The starting design is an 80-residue minibinder that lays its first two helices against a mostly helical patch of its target, the 2-oxoglutarate dehydrogenase E1 component/KDG C-terminal domain-containing protein from Homalodisca liturata. None of these binders has been made or assayed, so every structure and outcome is a prediction.

Target sequence: MFKPYIKDETITSPGSVEKVILCCGKVFYDLKYERAKRKLDTKVAICRIEQVFPFPYSDLRKDMSQYPKAQVLWAQEEHKNQGWWDFVKTRVAAVVDRHVEYRGRAPSPAPSSGTKVMHDKEQVTFLEKCFS

Starting binder: GEEKEALARQVVAELIELANVMKEAGESDEQIFRRLRIFGRLQKEQNSDEVIELVIKYLDENRDKLGKFASFMIDYLRNN

Computed backbone of the complex, before any changes:
Amino acid sequence: MFKPYIKDETITSPGSVEKVILCCGKVFYDLKYERAKRKLDTKVAICRIEQVFPFPYSDLRKDMSQYPKAQVLWAQEEHKNQGWWDFVKTRVAAVVDRHVEYRGRAPSPAPSSGTKVMHDKEQVTFLEKCFS
Amino acid sequence: GEEKEALARQVVAELIELANVMKEAGESDEQIFRRLRIFGRLQKEQNSDEVIELVIKYLDENRDKLGKFASFMIDYLRNN
Repeated sequence: MFKPYIKDETITSPGSVEKVILCCGKVFYDLKYERAKRKLDTKVAICRIEQVFPFPYSDLRKDMSQYPKAQVLWAQEEHKNQGWWDFVKTRVAAVVDRHVEYRGRAPSPAPSSGTKVMHDKEQVTFLEKCFS
Repeated sequence: GEEKEALARQVVAELIELANVMKEAGESDEQIFRRLRIFGRLQKEQNSDEVIELVIKYLDENRDKLGKFASFMIDYLRNN
């Protein structure tokens, strides 16, 4: 069943969560793997907004009530103006009534990566920004 | 034009939905106004003055759905 919003079902103690990462699509799996690697499974929730339009105000409001004090991030792999950030920024901030931070890949100086090393370095930088 | 009118009507529709979601969640009037102001401020940043004037017009036309929240949003958009 398709769901516009998917909460983090792995969180059993919401009061201990210090950070909520909101994202869309397959970047979720990169974030989930990195969270486990850093042993942050109980401190960082990873929730998905899979359908940004219509925006899931009700589902987001209900889920975010569990995390009243956590830092809220939007994480995307796209360049800042090429993903959903400009669309979701306003709407998430209105729902949570607090600052929402952006996390995204640093721009690459090359049009496309010709090396695996360059691509892997960009991924490390992105993930560091999400969990630091 | 017709594109600007559609944008403005969508903004107002989302304001109505946001207010209703917050009311159902048990938020006070002051909390609801704060949510609507956050949404409205960012819409001002992302839209032309022409679209914002249409938002004000359509908020006025929807006072029966928004009540006091329409008045607060109209005043906010005009003065900020």

On the binder's helix 1, Glu14 hydrogen-bonds to the target's Tyr57 and forms a salt bridge with its Arg91. The binder's Glu17, Leu18 and Val21 also gather around that tyrosine, while its Val21, Met22, Ala25 and loop residue Glu27 meet the target's Arg61. Helix 2 runs along the target from Thr90 to Asp97, where the binder's Arg34 and Arg35 supply positive charge. Each round mutates the parent, meaning the best design so far.

## Round 1: V21Y and E27T

What is the verdict on V21Y with E27T? Unfavorable: predicted binding is much weaker, and the complex cannot be modelled reliably. The binder's Val21 sits against the target's Tyr57, Ser58 and Arg61, where a tyrosine may be too bulky. Threonine at 27 also removes the charge that pairs with that arginine. Either could be responsible.

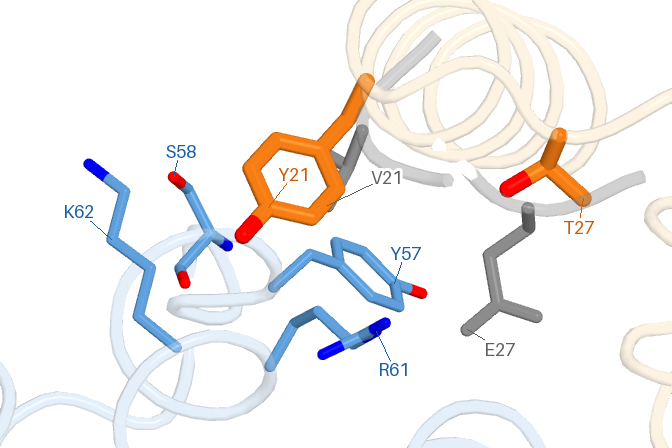
V21Y and E27T laid onto the parent's pose near the target's Tyr57, Ser58, Arg61 and Lys62, with old side chains gray, new ones orange and target residues blue. Only one of the repeated predictions is pictured each time, with dashes for its possible hydrogen bonds; only those that persist from model to model count as bonds in the text.

## Round 2: E27D and I38V

Is binding better after E27D and I38V? No, it is predicted to be far worse. The binder's Asp27 keeps the salt bridge to the target's Arg61, but Val38, on helix 2, touches only the target's Ala93 and Ala94, whereas isoleucine also reaches Asp97. The binder's Arg35 trades its bridge to Asp97 for a backbone hydrogen bond, and its Met22 and Phe39 lose contacts. Shortening both side chains may loosen the fit.

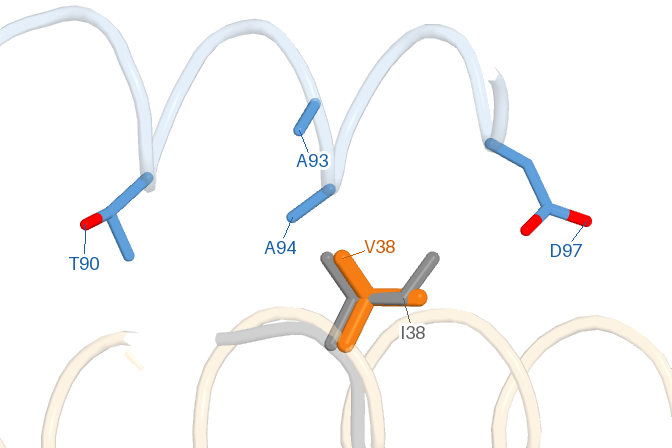
I38V beside the target's Thr90, Ala93, Ala94 and Asp97.

## Round 3: E14Q and V21A

How do E14Q and V21A affect complex formation? It is predicted to be strongly disfavored, with no dependable pose. Glutamine at binder position 14 can hydrogen-bond but has no charge to offer the target's Arg91, and alanine at 21 covers less of the target's Tyr57. The two effects cannot be separated.

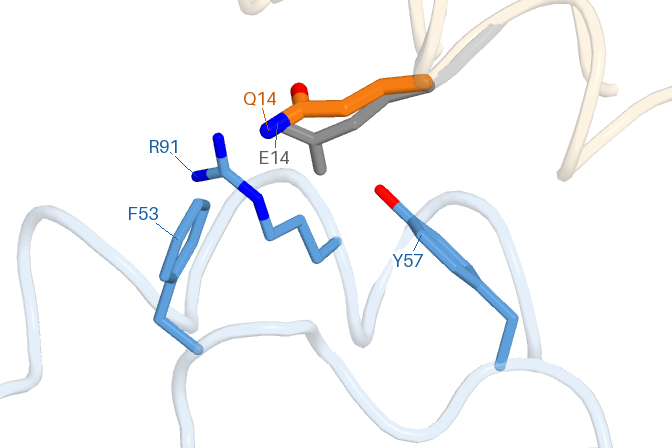
E14Q laid onto the parent's pose, with the target's Phe53, Tyr57 and Arg91.

## Round 4: E14N and Q43E

Where do E14N and Q43E leave binding? Much weaker in the prediction, and the binder's placement is uncertain. Asparagine again neutralizes binder position 14. The binder's Gln43, on helix 2, only grazes the target's Thr90 and Arg91, and putting an acid there evidently does not compensate. It may do harm of its own.

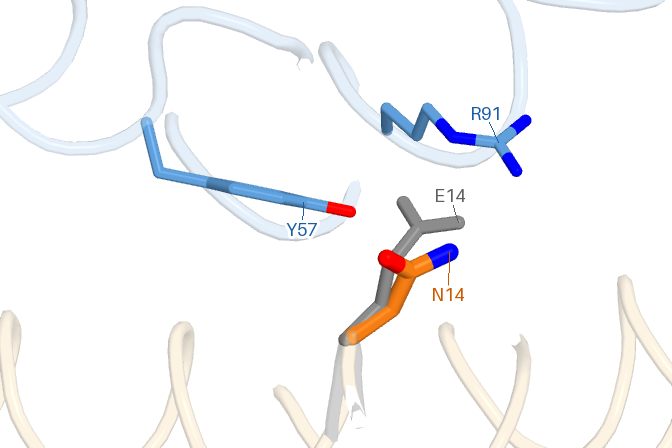
E14N laid onto the parent's pose, with the target's Tyr57 and Arg91.

## Round 5: R34N

Does R34N improve binding? No, the computed result is far worse. The binder's Arg34 lies against the target's Asp97 and forms a salt bridge with it. Asparagine manages a hydrogen bond to the same residue, and the binder's Arg35 gains one to the backbone of the target's Val95. These seem poor substitutes for a long, charged side chain.

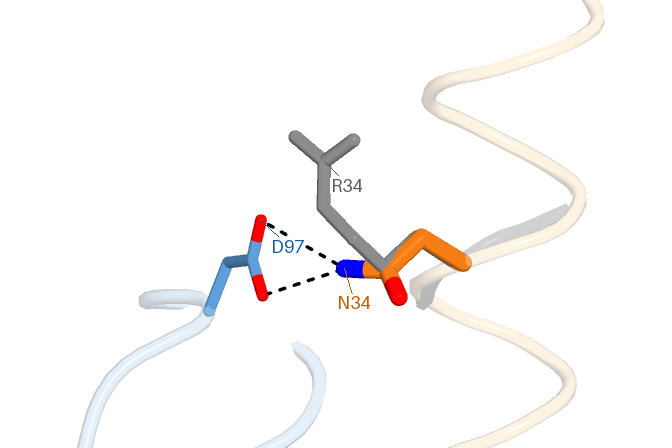
R34N beside the target's Asp97.

## Round 6: E14F

What happens to complex formation with E14F? It is predicted to be strongly disfavored, and no convincing pose emerges. A ring at binder position 14 could in principle stack on the target's Tyr57, but it can replace neither the hydrogen bond to that residue nor the salt bridge to Arg91. This lone mutation suggests that the site needs its acid.

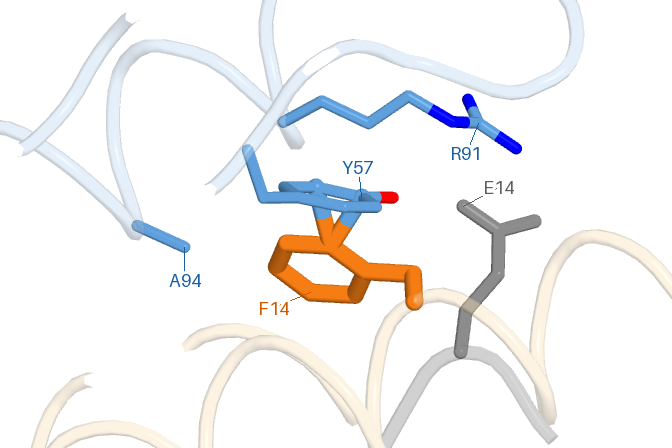
E14F with the target's Tyr57, Arg91 and Ala94.

## Round 7: E14D and S71D

What is the verdict on E14D with S71D? Indifferent: predicted binding hardly changes. The binder's Asp14 preserves the links to the target's Tyr57 and Arg91. Its Leu18 and Phe39 gain contact with the target's Ala94, while its Glu27 loses the bridge to Arg61. Binder position 71, on helix 4, has no lasting target contact with either side chain. Without a gain, the parent stays.

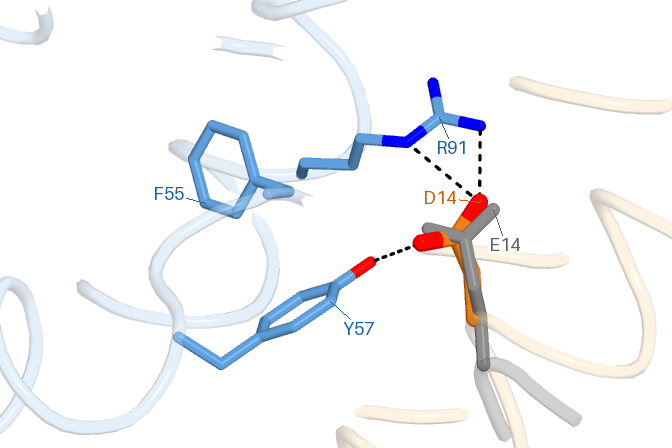
E14D with the target's Phe55, Tyr57 and Arg91.

## Round 8: E27Q

Is binding better after E27Q, or not? It is predicted to be far worse, with no trustworthy pose. Glutamine is about the size of the binder's Glu27 but cannot form its salt bridge with the target's Arg61. The charge therefore appears to matter in this parent.

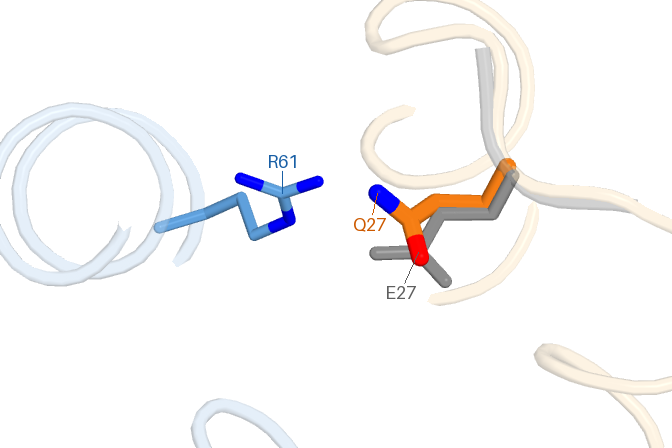
E27Q laid onto the parent's pose, beside the target's Arg61.

## Round 9: R34M

How does R34M affect complex formation? The prediction strongly disfavors it and leaves the pose unresolved. Methionine keeps much of the length of the binder's Arg34 but offers the target's Asp97 no charge. Together with R34N, this implies that neither reach nor hydrogen bonding is enough alone.

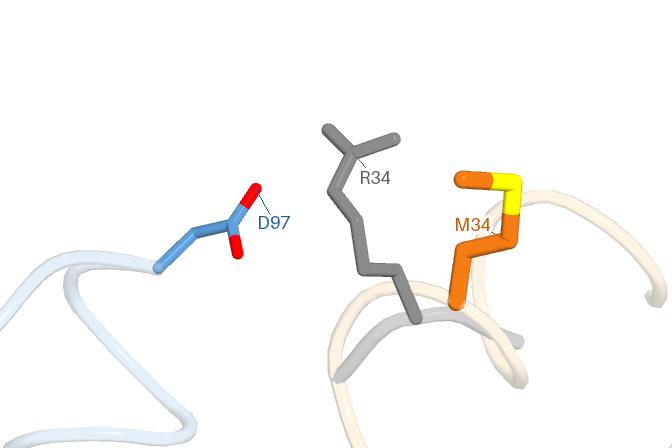
R34M laid onto the parent's pose, beside the target's Asp97.

## Round 10: E14D and M22A

Where do E14D and M22A leave binding? Much weaker by prediction, with no reliable placement. The binder's Met22 spans the target's Arg61 and Val95, and alanine is probably too small to fill that space. Since Asp14 holds its contacts in round 7, M22A is the likelier cause, though it is not tried alone.

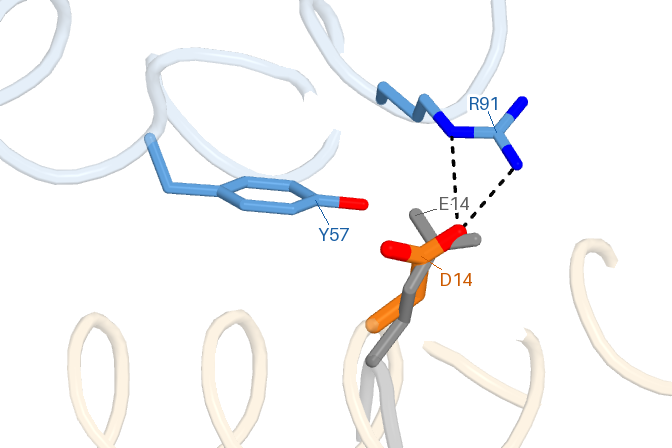
E14D with the target's Tyr57 and Arg91.

## Round 11: Q10W

Does Q10W improve binding? No, it is expected to be far worse. Like the glutamine it replaces on helix 1, the binder's Trp10 rests against the target's loop residue Phe53. Meanwhile the binder's Phe39 shifts its contact from the target's Arg91 to Ala94. These modest changes do not explain so large a loss.

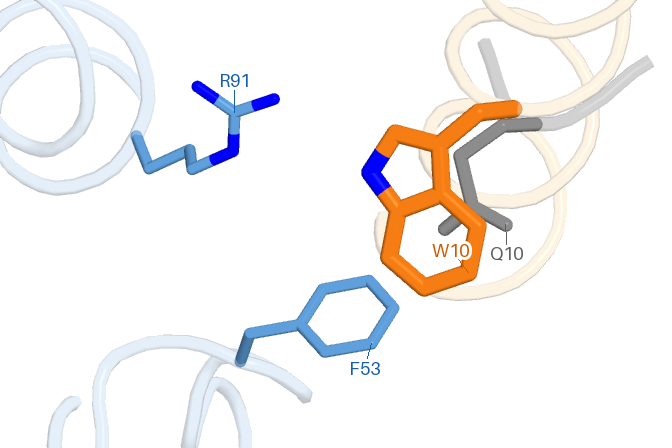
Q10W with the target's Phe53 and Arg91.

## Round 12: L18H

What does L18H do to complex formation? It is predicted to be strongly disfavored, and the model finds no secure pose. The binder's Leu18 offers a nonpolar surface to the target's Tyr57. Histidine's rigid, polar ring probably fits poorly there and may be buried without hydrogen-bonding partners.

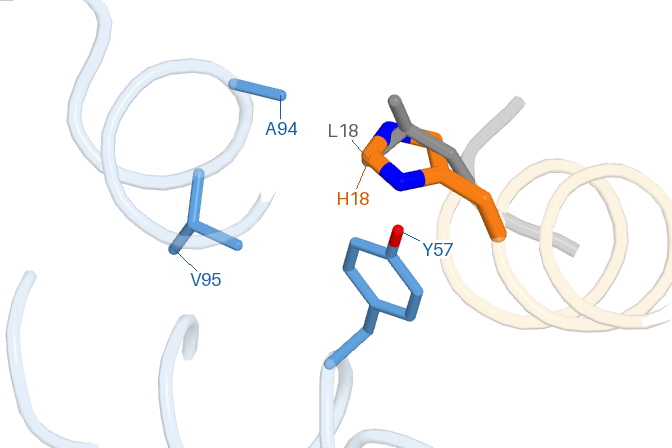
L18H with the target's Tyr57, Ala94 and Val95.

## Round 13: E14D

What is the verdict on E14D alone? Favorable: predicted binding is stronger, and this variant becomes the parent. The binder's Asp14 keeps the hydrogen bond to the target's Tyr57 and the salt bridge to Arg91 with a side chain one carbon shorter.

That may let the helices settle more snugly. The binder's Leu18 and Phe39 now reach the target's Ala94. Its Arg35 hydrogen-bonds to the backbone of the target's Val95 and no longer lies near the like-charged Arg61. These gains apparently outweigh losing the binder's Glu27 bridge to Arg61 and some Arg35 contact with Asp97. By comparison, S71D seems to cancel the benefit in round 7, for reasons the contacts do not show.

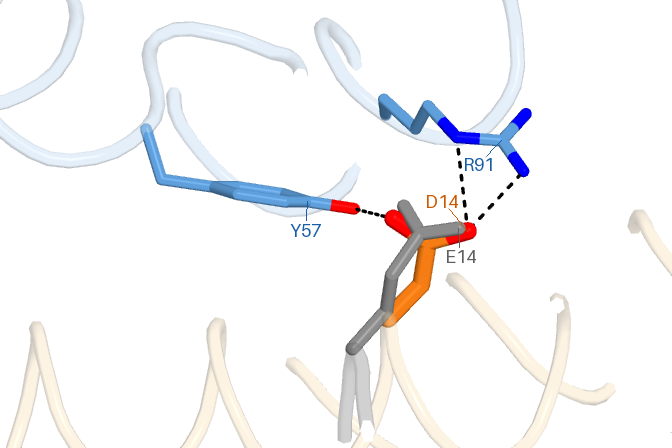
E14D beside the target's Tyr57 and Arg91.

## Round 14: M22F

Is binding better after M22F? No, it is predicted to be far worse, without a credible pose. The binder's flexible Met22 fits against the target's Arg61 and Val95. Phenylalanine is also nonpolar, but its stiff ring may be hard to accommodate among this parent's surrounding side chains.

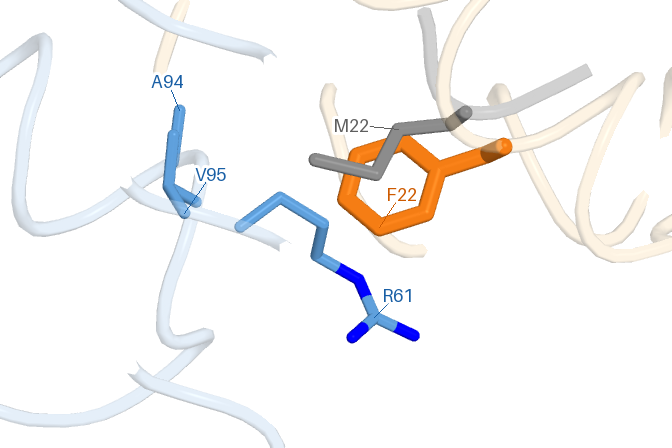
M22F with the target's Arg61, Ala94 and Val95.

## Round 15: M22F and Q43S

How do M22F and Q43S affect complex formation? It is predicted to be strongly disfavored, and the pose is again uncertain. In this parent the binder's Gln43 touches and hydrogen-bonds to the target's Thr90, which serine may be too short to reach. M22F alone already does badly, so serine's own effect is unknown.

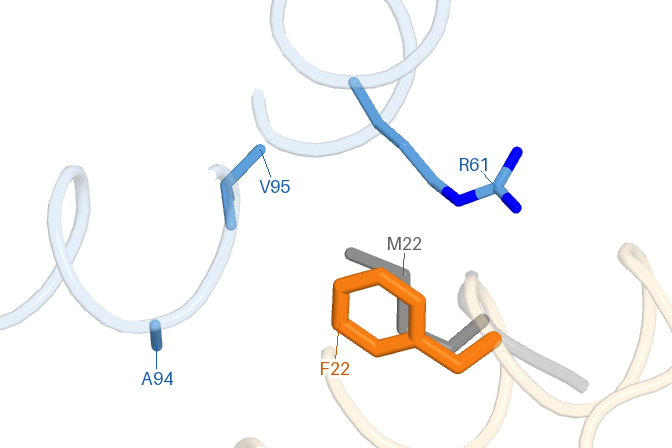
M22F beside the target's Arg61, Ala94 and Val95.

## Round 16: Q10K and A25G

Where do Q10K and A25G leave binding? Much weaker in the computation, with no dependable complex. Lysine at binder position 10, beside the target's Phe53, adds positive charge that its Arg91 could repel. Glycine at 25 removes the methyl group touching the target's Arg61 and may destabilize helix 1. Neither can be singled out.

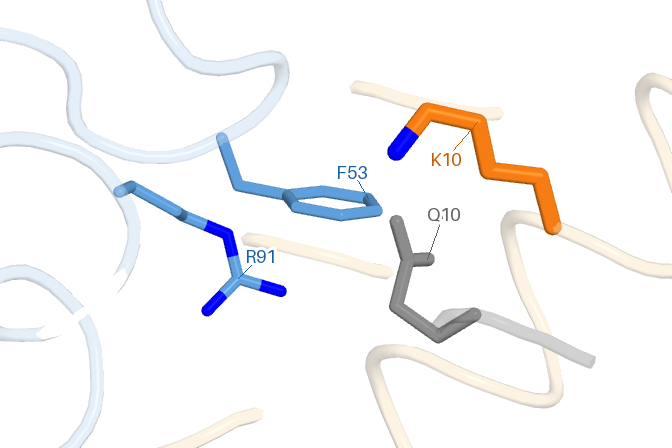
Q10K with the target's Phe53 and Arg91.

## Round 17: R35L

Does R35L improve binding? No, the predicted outcome is far worse, and the binder finds no reliable position. The binder's Arg35 hydrogen-bonds to the backbone of the target's Ala94 and Val95. A leucine side chain cannot donate such bonds, which probably costs helix 2 an anchor.

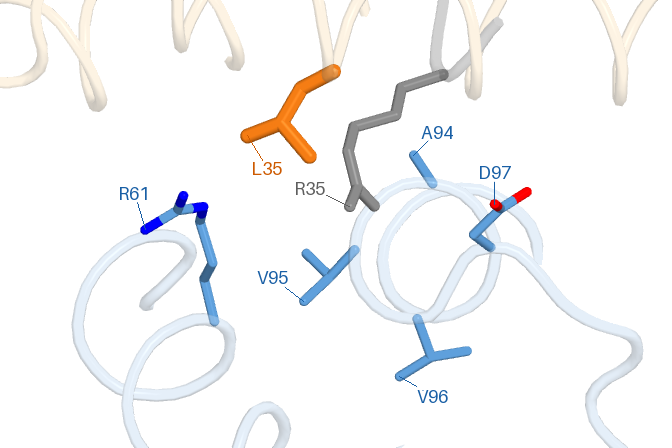
R35L with the target's Arg61, Ala94, Val95, Val96 and Asp97.

## Round 18: L15M and M22F

What do L15M and M22F do to complex formation? It is predicted to be favored, and both mutations pass into the new parent. The binder's Phe22 meets the target's Arg61 and Val95, as methionine does, while binder position 15 makes no steady target contact before or after.

Because M22F alone is so damaging, its effect evidently depends on L15M. Methionine may let the binder's helices adjust to the ring, although the contacts do not reveal how. L15M is not tried alone, so the gain belongs to the pair.

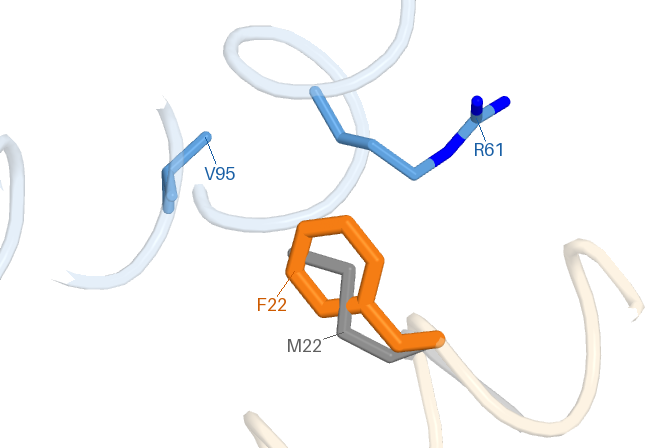
M22F against the target's Arg61 and Val95.

## Round 19: L18I

What is the verdict on L18I? Indifferent: predicted binding is about the same, and the parent is kept. The binder's Ile18 still touches the target's Tyr57, though both it and the binder's Ile38 lose contact with Ala94. Unlike histidine, isoleucine preserves the aliphatic character, which seems to matter more here than exact shape.

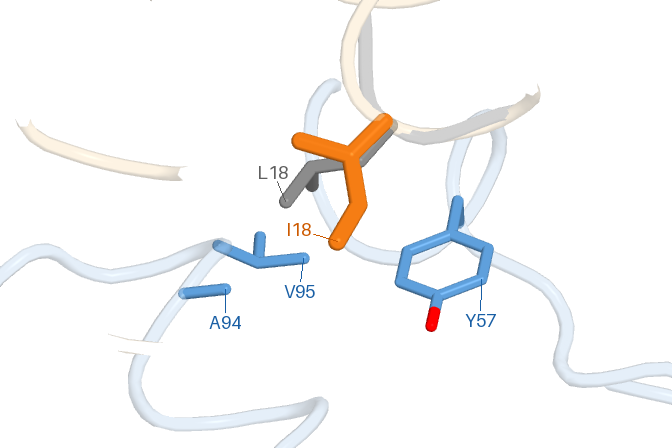
L18I with the target's Tyr57, Ala94 and Val95.

## The final design

The best design overall comes from round 18 and carries E14D, L15M and M22F. It is predicted to bind far better than the starting design, and its interface is modelled with confidence.

Final binder: GEEKEALARQVVADMIELANVFKEAGESDEQIFRRLRIFGRLQKEQNSDEVIELVIKYLDENRDKLGKFASFMIDYLRNN

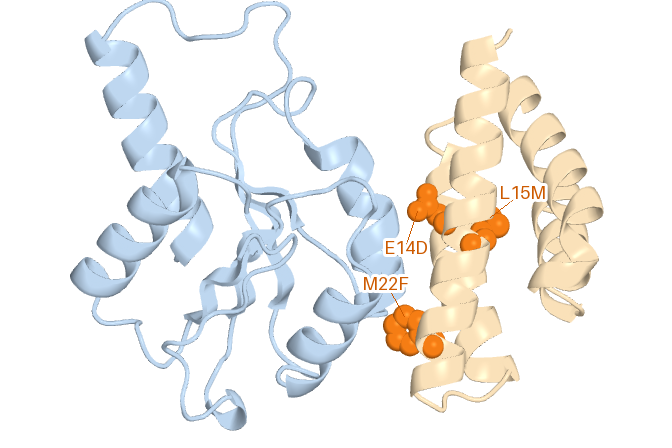
The whole final complex, with the target pale blue, the binder pale orange and the side chains that differ from the start as orange spheres.

The predictions favor an acid at binder position 14, preferably aspartate, to engage the target's Tyr57 and Arg91. On helix 2 they favor arginine at 34 for the target's Asp97, and at 35 for the backbone of its Ala94 and Val95.

Between these polar anchors, the modelled interface rests on nonpolar binder residues: leucine or isoleucine at 18 and valine at 21 against the target's Tyr57, and Ile38, Phe39 and Leu42 along the target's stretch from Thr90 to Ala94. Binder position 22 suits a large nonpolar side chain against the target's Arg61 and Val95, with phenylalanine favored only alongside Met15.

The predictions argue against uncharged replacements at binder positions 14, 34 and 35, histidine at 18, tryptophan at 10, and phenylalanine at 22 on its own. They also caution against neutralizing the binder's Glu27, which is costly in the starting design even though the final one does without its salt bridge.